Side-chain swaps in a nanobody against a NifU N-terminal domain

The target was the NIF system FeS cluster assembly NifU N-terminal domain-containing protein from Candidatus Woykebacteria.

Target sequence: MNMYKELILEHYQNPQNWGDLSGANVTQLGNNPLCGDVICLKLKIKQGKLADFKYIAQGCALSVACASLLSEEIIGLRLNELINYSKEDMSRLTGIELTPSRLKCSLLALETLKEALRKYVTEKV

Starting nanobody, numbered sequentially along the chain: QVQLVESGGGLVQAGDSLTLSCAASGRTDSTKAMGWFRQHPGKEREFVASIVLRSGRTYYADSVKGRFTISRDDVKNMVYLQMNSLKPEDTAVYYCAAAKRVYFPFSDDSYDYWGQGTQVTVSS

Predicted structure:
């Protein structure tokens, strides 16, 4: 099994930070209508940082695994760092280029997160 | 800056066990992952094992699965590699590495800080 497939399988089977989040102050739904993937994110934002992050996802192995990989990286980061996260950052998490066939599944969690953060920042202004 | 110092290398017989240690110092609160790589004579450096410090999730190269175990002591800022059932093929310089980001764990490009290495020699 190549290392990319091993990483994806491990995070699909044992996703990190899965579940509900007590005390969340942001909830955001996201979906990929092409393949039916869905995700619900819950964020706890404190003092301009992502203090905690939980999610529940249903979909292809890549979409679940990318949510898990992202969750391990982003907790503790400042919101201004997170808002600028890109598909290149997701590529660095997975170790491969995100081809068009992988793009929607791999980006679901990130796009949902960035939508939640944009709404949160706008409402605080 | 994070400084990494490996210890515990040496000469052992095939079938023996050895424990490598990596002491981290400096701004260690900025690191999110640590790992071990090794370099055989005349070869490129290859992945051995890594651990995500927040979650404790571990990864292993296929060649060491079931024989090697990575672990950590967050209080002492130490990472360990327990190497059991050593083979002559395990002979290499072993490097400790640390990363500021939880990127793809199997590539040395994902790691920002490196130790000087410790020699492990397994004789038959």
């Amino acid at each position: 099994m190549n290392m990319y497939k091993e990483l994806i399988l491990e995070h699909y089977q044992n996703p990190q930070n899965w579940g509900d989040l007590s005390g969340a102050n942001v909830t955001q739904l996201g979906n990929n209508p092409l393949c039916g993937d869905v995700i619900c994110l819950k964020l706890k934002i404190k003092q301009g940082k992502l203090a905690d992050f939980k999610y529940i996802a249903q979909g292809c192995a890549l979409s679940v695994a990318c949510a898990s990989l992202l969750s391990e990286e982003i907790i503790g980061l400042r919101l201004n760092e997170l808002i600028n996260y890109s598909k290149e950052d997701m590529s660095r998490l997975t170790g491969i280029e995100l081809t068009p066939s992988r793009l929607k599944c791999s980006l679901l969690a990130l796009e949902t997160l960035k939508e939640a953060l944009r709404k949160y920042v706008t409402e605080k202004v | 800056q994070v400084q990494l110092v490996e210890s515990g290398g040496g000469l052992v017989q095939a079938g023996d066990s050895l424990t490598l240690s990596c002491a981290a110092s400096g701004r260690t609160d900025s690191t999110k992952a640590m790992g071990w790589f090794r370099q055989h004579p005349g070869k490129e450096r290859e992945f051995v094992a890594s651990i995500v410090l927040r979650s404790g999730r571990t990864y292993y190269a296929d060649s060491v699965k079931g024989r090697f175990t990575i672990s950590r002591d967050d209080v002492k800022n130490m990472v360990y590699l327990q190497m059991n059932s050593l083979k002559p093929e395990d002979t290499a310089v072993y490097y400790c590495a640390a990363a500021k980001r939880v990127y793809f764990p199997f590539s040395d490009d994902s790691y920002d800080y490196w130790g000087q290495g410790t020699q492990v020699t397994v004789s038959s």

All structures and binding effects described here were computed, not measured.

The first candidate carried S55T in the binder's CDR2, where serine hydrogen-bonded to the target's E72. For this variant, binding was expected to be much weaker than that of the starting design, which stayed as the template. The model could not place the candidate reliably on the target. Threonine keeps the hydroxyl, so its extra methyl may have crowded the site or turned that hydroxyl away from E72.

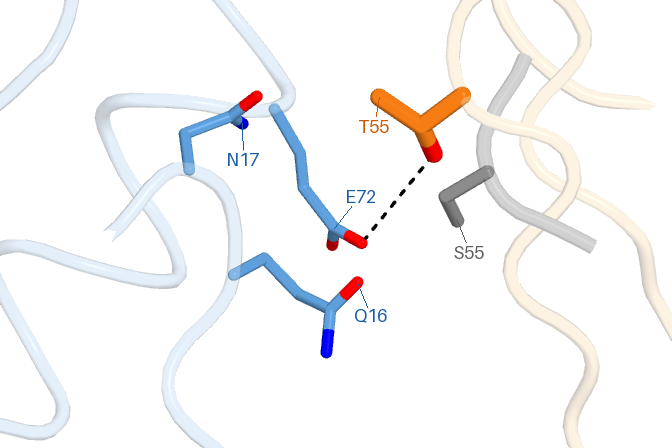
S55T beside the target's Q16, N17 and E72, with the old side chain gray, the new one orange and target residues blue. Throughout, dashed lines are the polar contacts of just the one model drawn; the text goes by what most predictions agree on, which may be fewer bonds.

D108A changed a CDR3 aspartate that made no lasting contact with the target. In the model, it rendered the binder less sticky than the template. The alanine also stayed clear of the target, while the binder's R54 gained a salt bridge to the target's D52. These contacts did not explain the decline, though the aspartate may have helped shape its own loop.

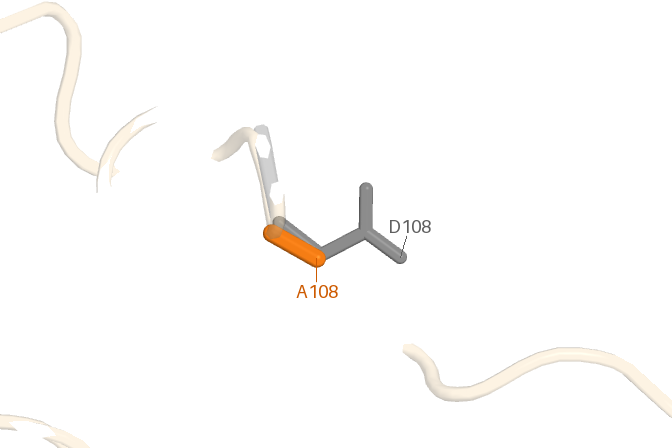
D108A, with no target residue near enough to draw.

R101Y replaced a CDR3 arginine that lay against the target's E73 and formed a salt bridge with it. With this swap, the predicted complex seemed far more loosely bound, and no dependable arrangement emerged. Tyrosine offers bulk and a hydroxyl but no positive charge, which was probably what this acidic patch needed.

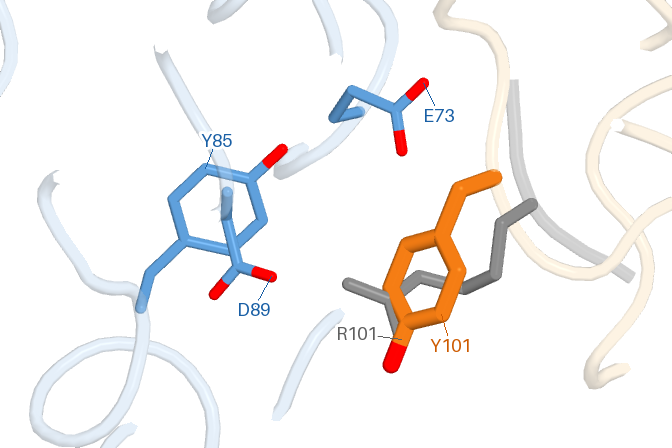
R101Y with the target's E73, Y85 and D89.

S110D came next, at a CDR3 serine that only grazed the target's R92. Predicted affinity fell sharply, and the binder's placement became uncertain. An acid near an arginine looks attractive, but proximity does not guarantee a salt bridge. The added charge may instead have disturbed a loop that already held the binder's D108 and D109.

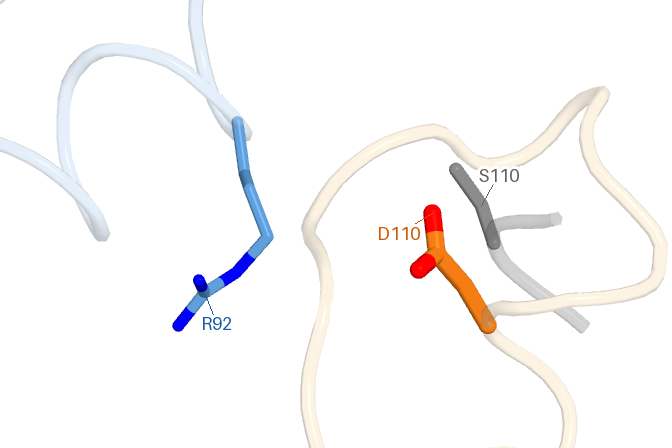
S110D near the target's R92.

V52K altered a CDR2 valine that brushed the target's E72. Binding was expected to be much weaker than the template's, and the model settled on no convincing complex. Lysine could in principle pair with the glutamate, but a long, charged side chain may not have fitted the space of a compact valine.

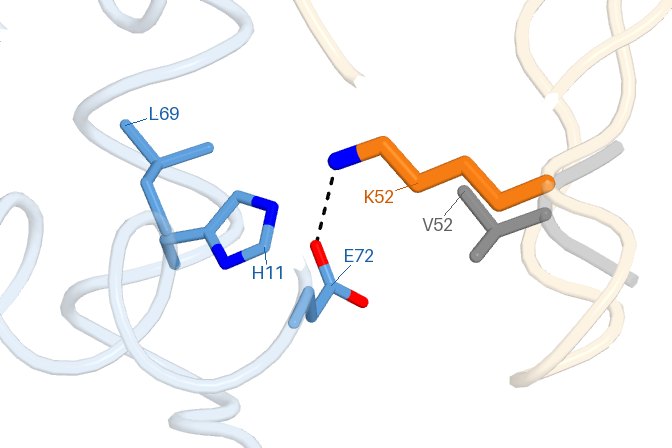
V52K with the target's H11, L69 and E72.

R54N swapped out a CDR2 arginine that rested against the target's I75. It rendered the modelled binder far less sticky, with no trustworthy position on the target. Asparagine is short and neutral, so it plausibly lacked both the reach to cover I75 and any attraction to the target's nearby D52 and E72.

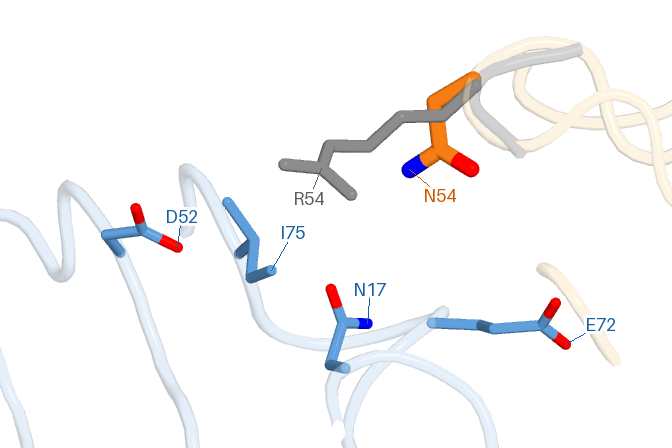
R54N among the target's N17, D52, E72 and I75.

K32R changed the CDR1 lysine that hydrogen-bonded to the backbone of the target's E73. The predicted complex seemed much looser, and its geometry was unresolved. Since the charge was preserved, shape was the likelier cause: arginine's broad, flat tip may not have fitted where lysine's small amine did.

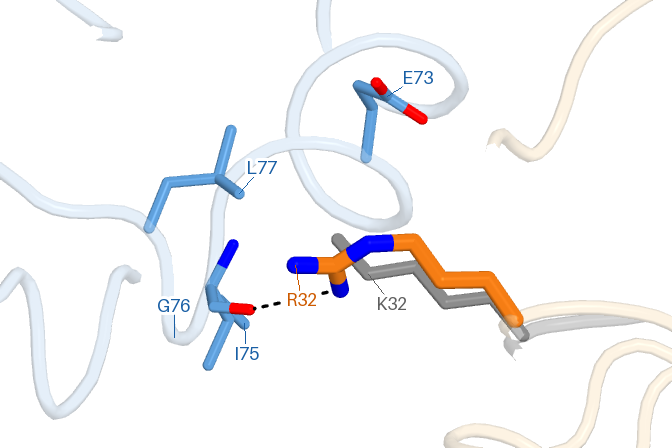
K32R beside the target's E73, I75, G76 and L77.

V102L lengthened a CDR3 residue that sat against the target's E72 and hydrogen-bonded through its backbone to E73. When it went into the binder, predicted affinity rose substantially, and this candidate became the template. Leucine kept both contacts. Elsewhere, the binder's R57 gained a salt bridge to the target's E72, and its F104 reached the target's Y4. The larger side chain may have seated the loop better, with benefits that spread to other parts of the interface.

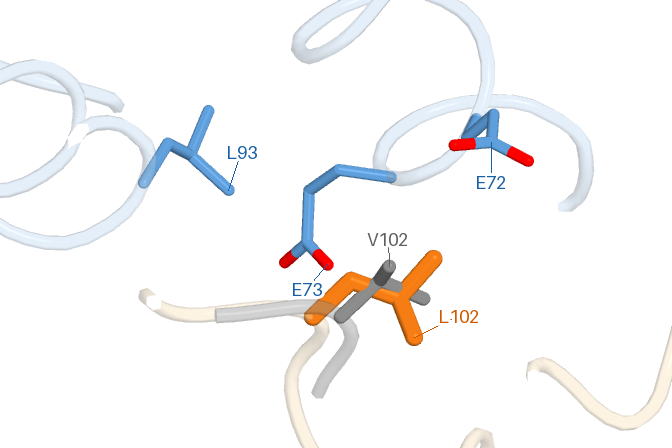
V102L with the target's E72, E73 and L93.

Y103L was made on this new template, where the CDR3 tyrosine lay across the target's R92 and L93 and hydrogen-bonded to D89. Binding was expected to be much weaker than with V102L alone, and the candidate could not be positioned with confidence. A purely nonpolar side chain probably made a poor partner for the charged groups of D89 and R92.

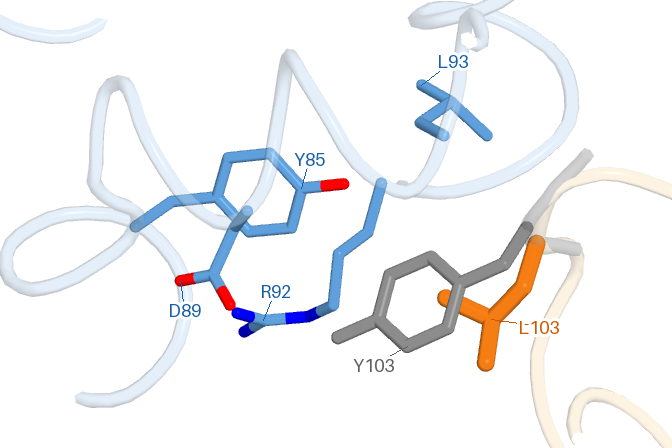
Y103L with the target's Y85, D89, R92 and L93.

F106H changed a CDR3 phenylalanine that touched the target's M3 and L7. In the model, the binder became less sticky than the template. Histidine kept only the M3 contact, and the salt bridge from the binder's R57 to the target's E72 disappeared. A smaller, more polar ring may have covered the methionine less well and let the binder shift.

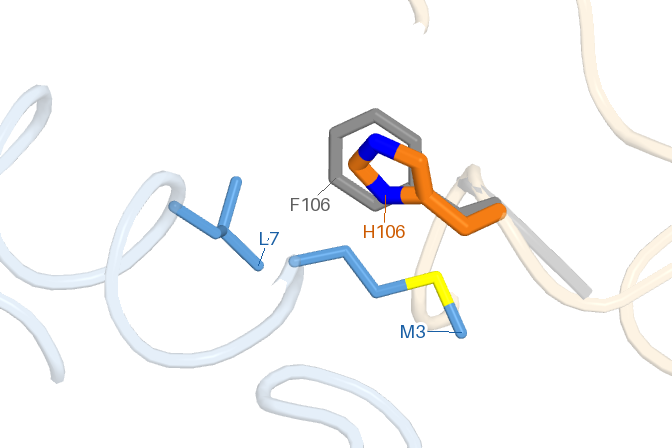
F106H beside the target's M3 and L7.

Y103E returned to the binder tyrosine that met the target's D89, R92 and L93. With this swap, the predicted complex seemed more loosely bound than the template's, though the loss was milder than with Y103L. Glutamate lay along R92 and formed a salt bridge with it, and the binder's L102 picked up contact with the target's E73, but position 103 no longer reached D89 or L93. The charge pair apparently made up for only part of what the tyrosine had supplied.

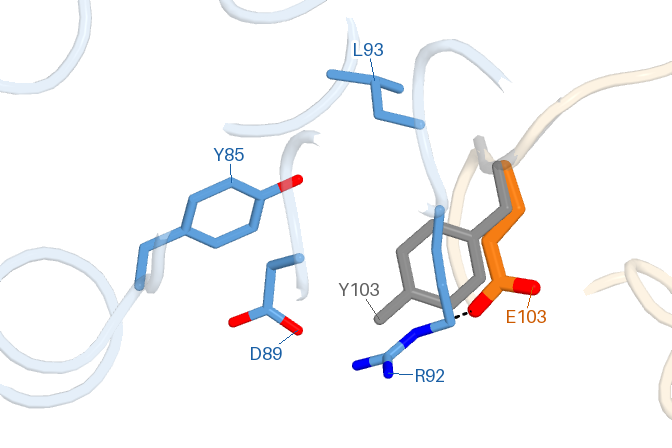
Y103E with the target's Y85, D89, R92 and L93.

P105G removed a CDR3 proline that leaned on the target's L7. Predicted affinity dropped steeply. The glycine backbone hydrogen-bonded to the target's Y4, and the binder's K32, L102 and F104 found new contacts with the target's I75 backbone, E73 and L69, respectively. However, K32 lost the salt bridge it had in the template with the target's E73, and the binder's R57 lost hold of the target's H11 and E72. Proline probably both covered L7 and stiffened the loop, so the new contacts may have reflected slippage.

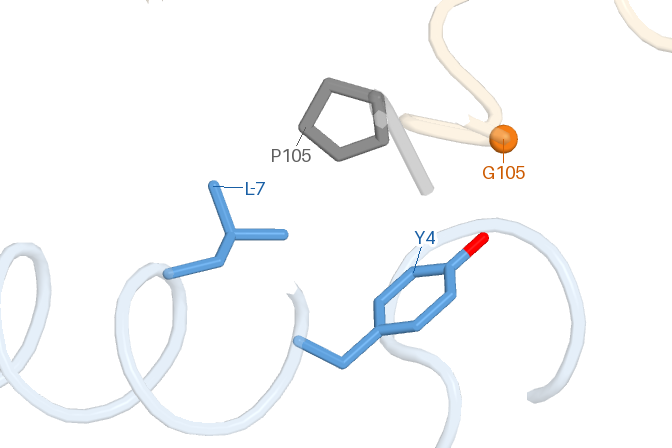
P105G with the target's Y4 and L7.

F104L replaced a CDR3 phenylalanine that nestled among the target's M3, Y4, L7, T94 and G95 and shared a backbone hydrogen bond with R92. Binding was expected to be far weaker than the template's. Leucine retained only Y4 and G95. The binder's F47, F106 and K32 made new contacts with the target's M3, Y4 and I75 backbone, respectively, but the K32 and R57 salt bridges to the target's E73 and E72 broke. Leucine was likely too small to fill a site that anchored the whole binder.

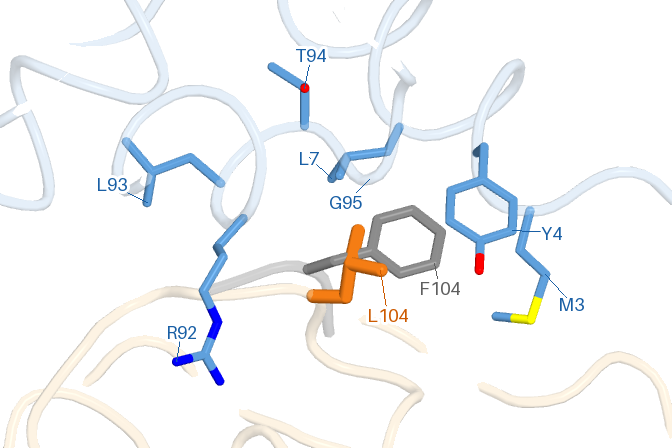
F104L among the target's M3, Y4, L7, R92, L93, T94 and G95.

F106Y added a hydroxyl to the binder ring that touched the target's M3 and L7. It rendered the modelled binder stickier, and the template thereafter carried both V102L and F106Y. Tyrosine contacted only M3, as histidine had, and no new hydrogen bond appeared, so the contacts did not account for the gain. A full-sized ring with a polar tip may suit this spot near the target's E6 and E10.

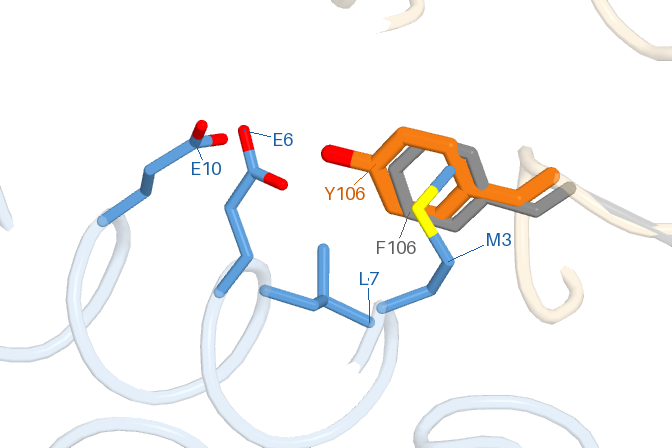
F106Y with the target's M3, E6, L7 and E10.

R54F revisited the binder arginine that rested on the target's I75. The predicted complex seemed far more loosely bound than the template's. Although a nonpolar ring might be expected to suit isoleucine, it made no persistent contact with the target. Together with R54N, this suggested that arginine's flexible reach, its charge or both mattered here.

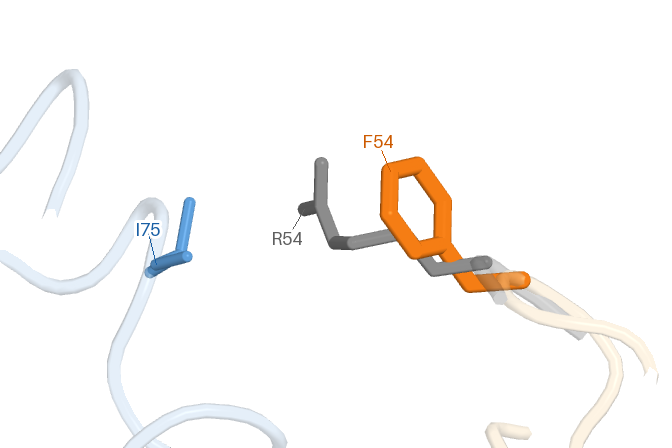
R54F near the target's I75.

R57Y replaced a CDR2 arginine that lay against the target's H11, hydrogen-bonded to Q16 and the N14 backbone, and formed a salt bridge with E72. Predicted affinity fell far below the template's. Tyrosine made none of those contacts, instead touching and hydrogen-bonding to the target's E6. A neutral ring probably could not reproduce a network built on arginine's charge and multiple hydrogen-bond donors, and the binder appeared to shift.

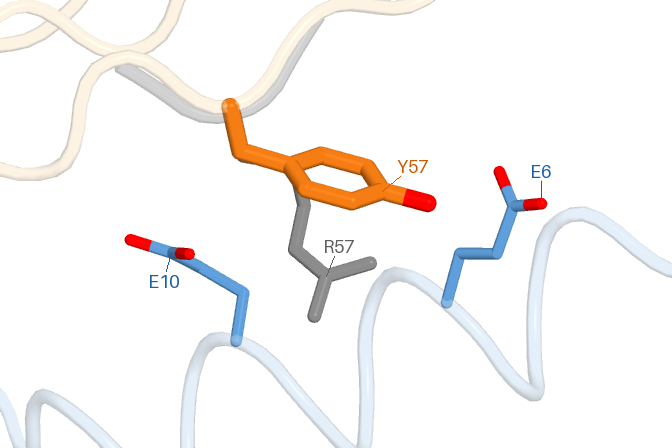
R57Y with the target's E6 and E10, the old binder overlaid on the new pose.

The best design overall carried V102L and F106Y. It was predicted to bind far better than the starting nanobody, and its interface was modelled with confidence.

Final sequence: QVQLVESGGGLVQAGDSLTLSCAASGRTDSTKAMGWFRQHPGKEREFVASIVLRSGRTYYADSVKGRFTISRDDVKNMVYLQMNSLKPEDTAVYYCAAAKRLYFPYSDDSYDYWGQGTQVTVSS

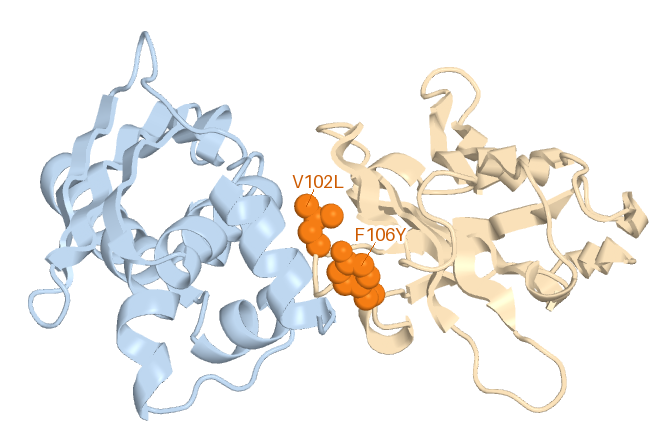
The final complex, with the target pale blue, the binder pale orange and the side chains changed by V102L and F106Y as orange spheres.

The predictions favored a binder that pairs a largely nonpolar CDR3 tip with positive charges around the target's E72 and E73. At the tip, they preferred phenylalanine at binder position 104 to fill the site around the target's M3, Y4, L7, T94 and G95, proline at 105 against L7, and tyrosine at 106 against M3. Tyrosine at 103 best suited the target's R92 and L93, and leucine at 102 improved on valine beside E72.

On the polar side, they favored keeping the binder's K32 and R101 for the target's E73, with R101 also reaching Y85 and D89 in the final model. The binder's R57 and the small hydroxyl of S55 served the target's E72, and its R54 covered I75. The binder's Y59, against the target's L7 and H11, and K65, paired with E6, went untested, as did its D62, which sat close to the like-charged E6.

The predictions argued against trading these arginines for neutral residues, shrinking the CDR3 rings or loosening the proline. They also disfavored adding charge at binder positions 52 and 110, removing it at 108, and assuming that swaps as conservative as S55T or K32R would be harmless.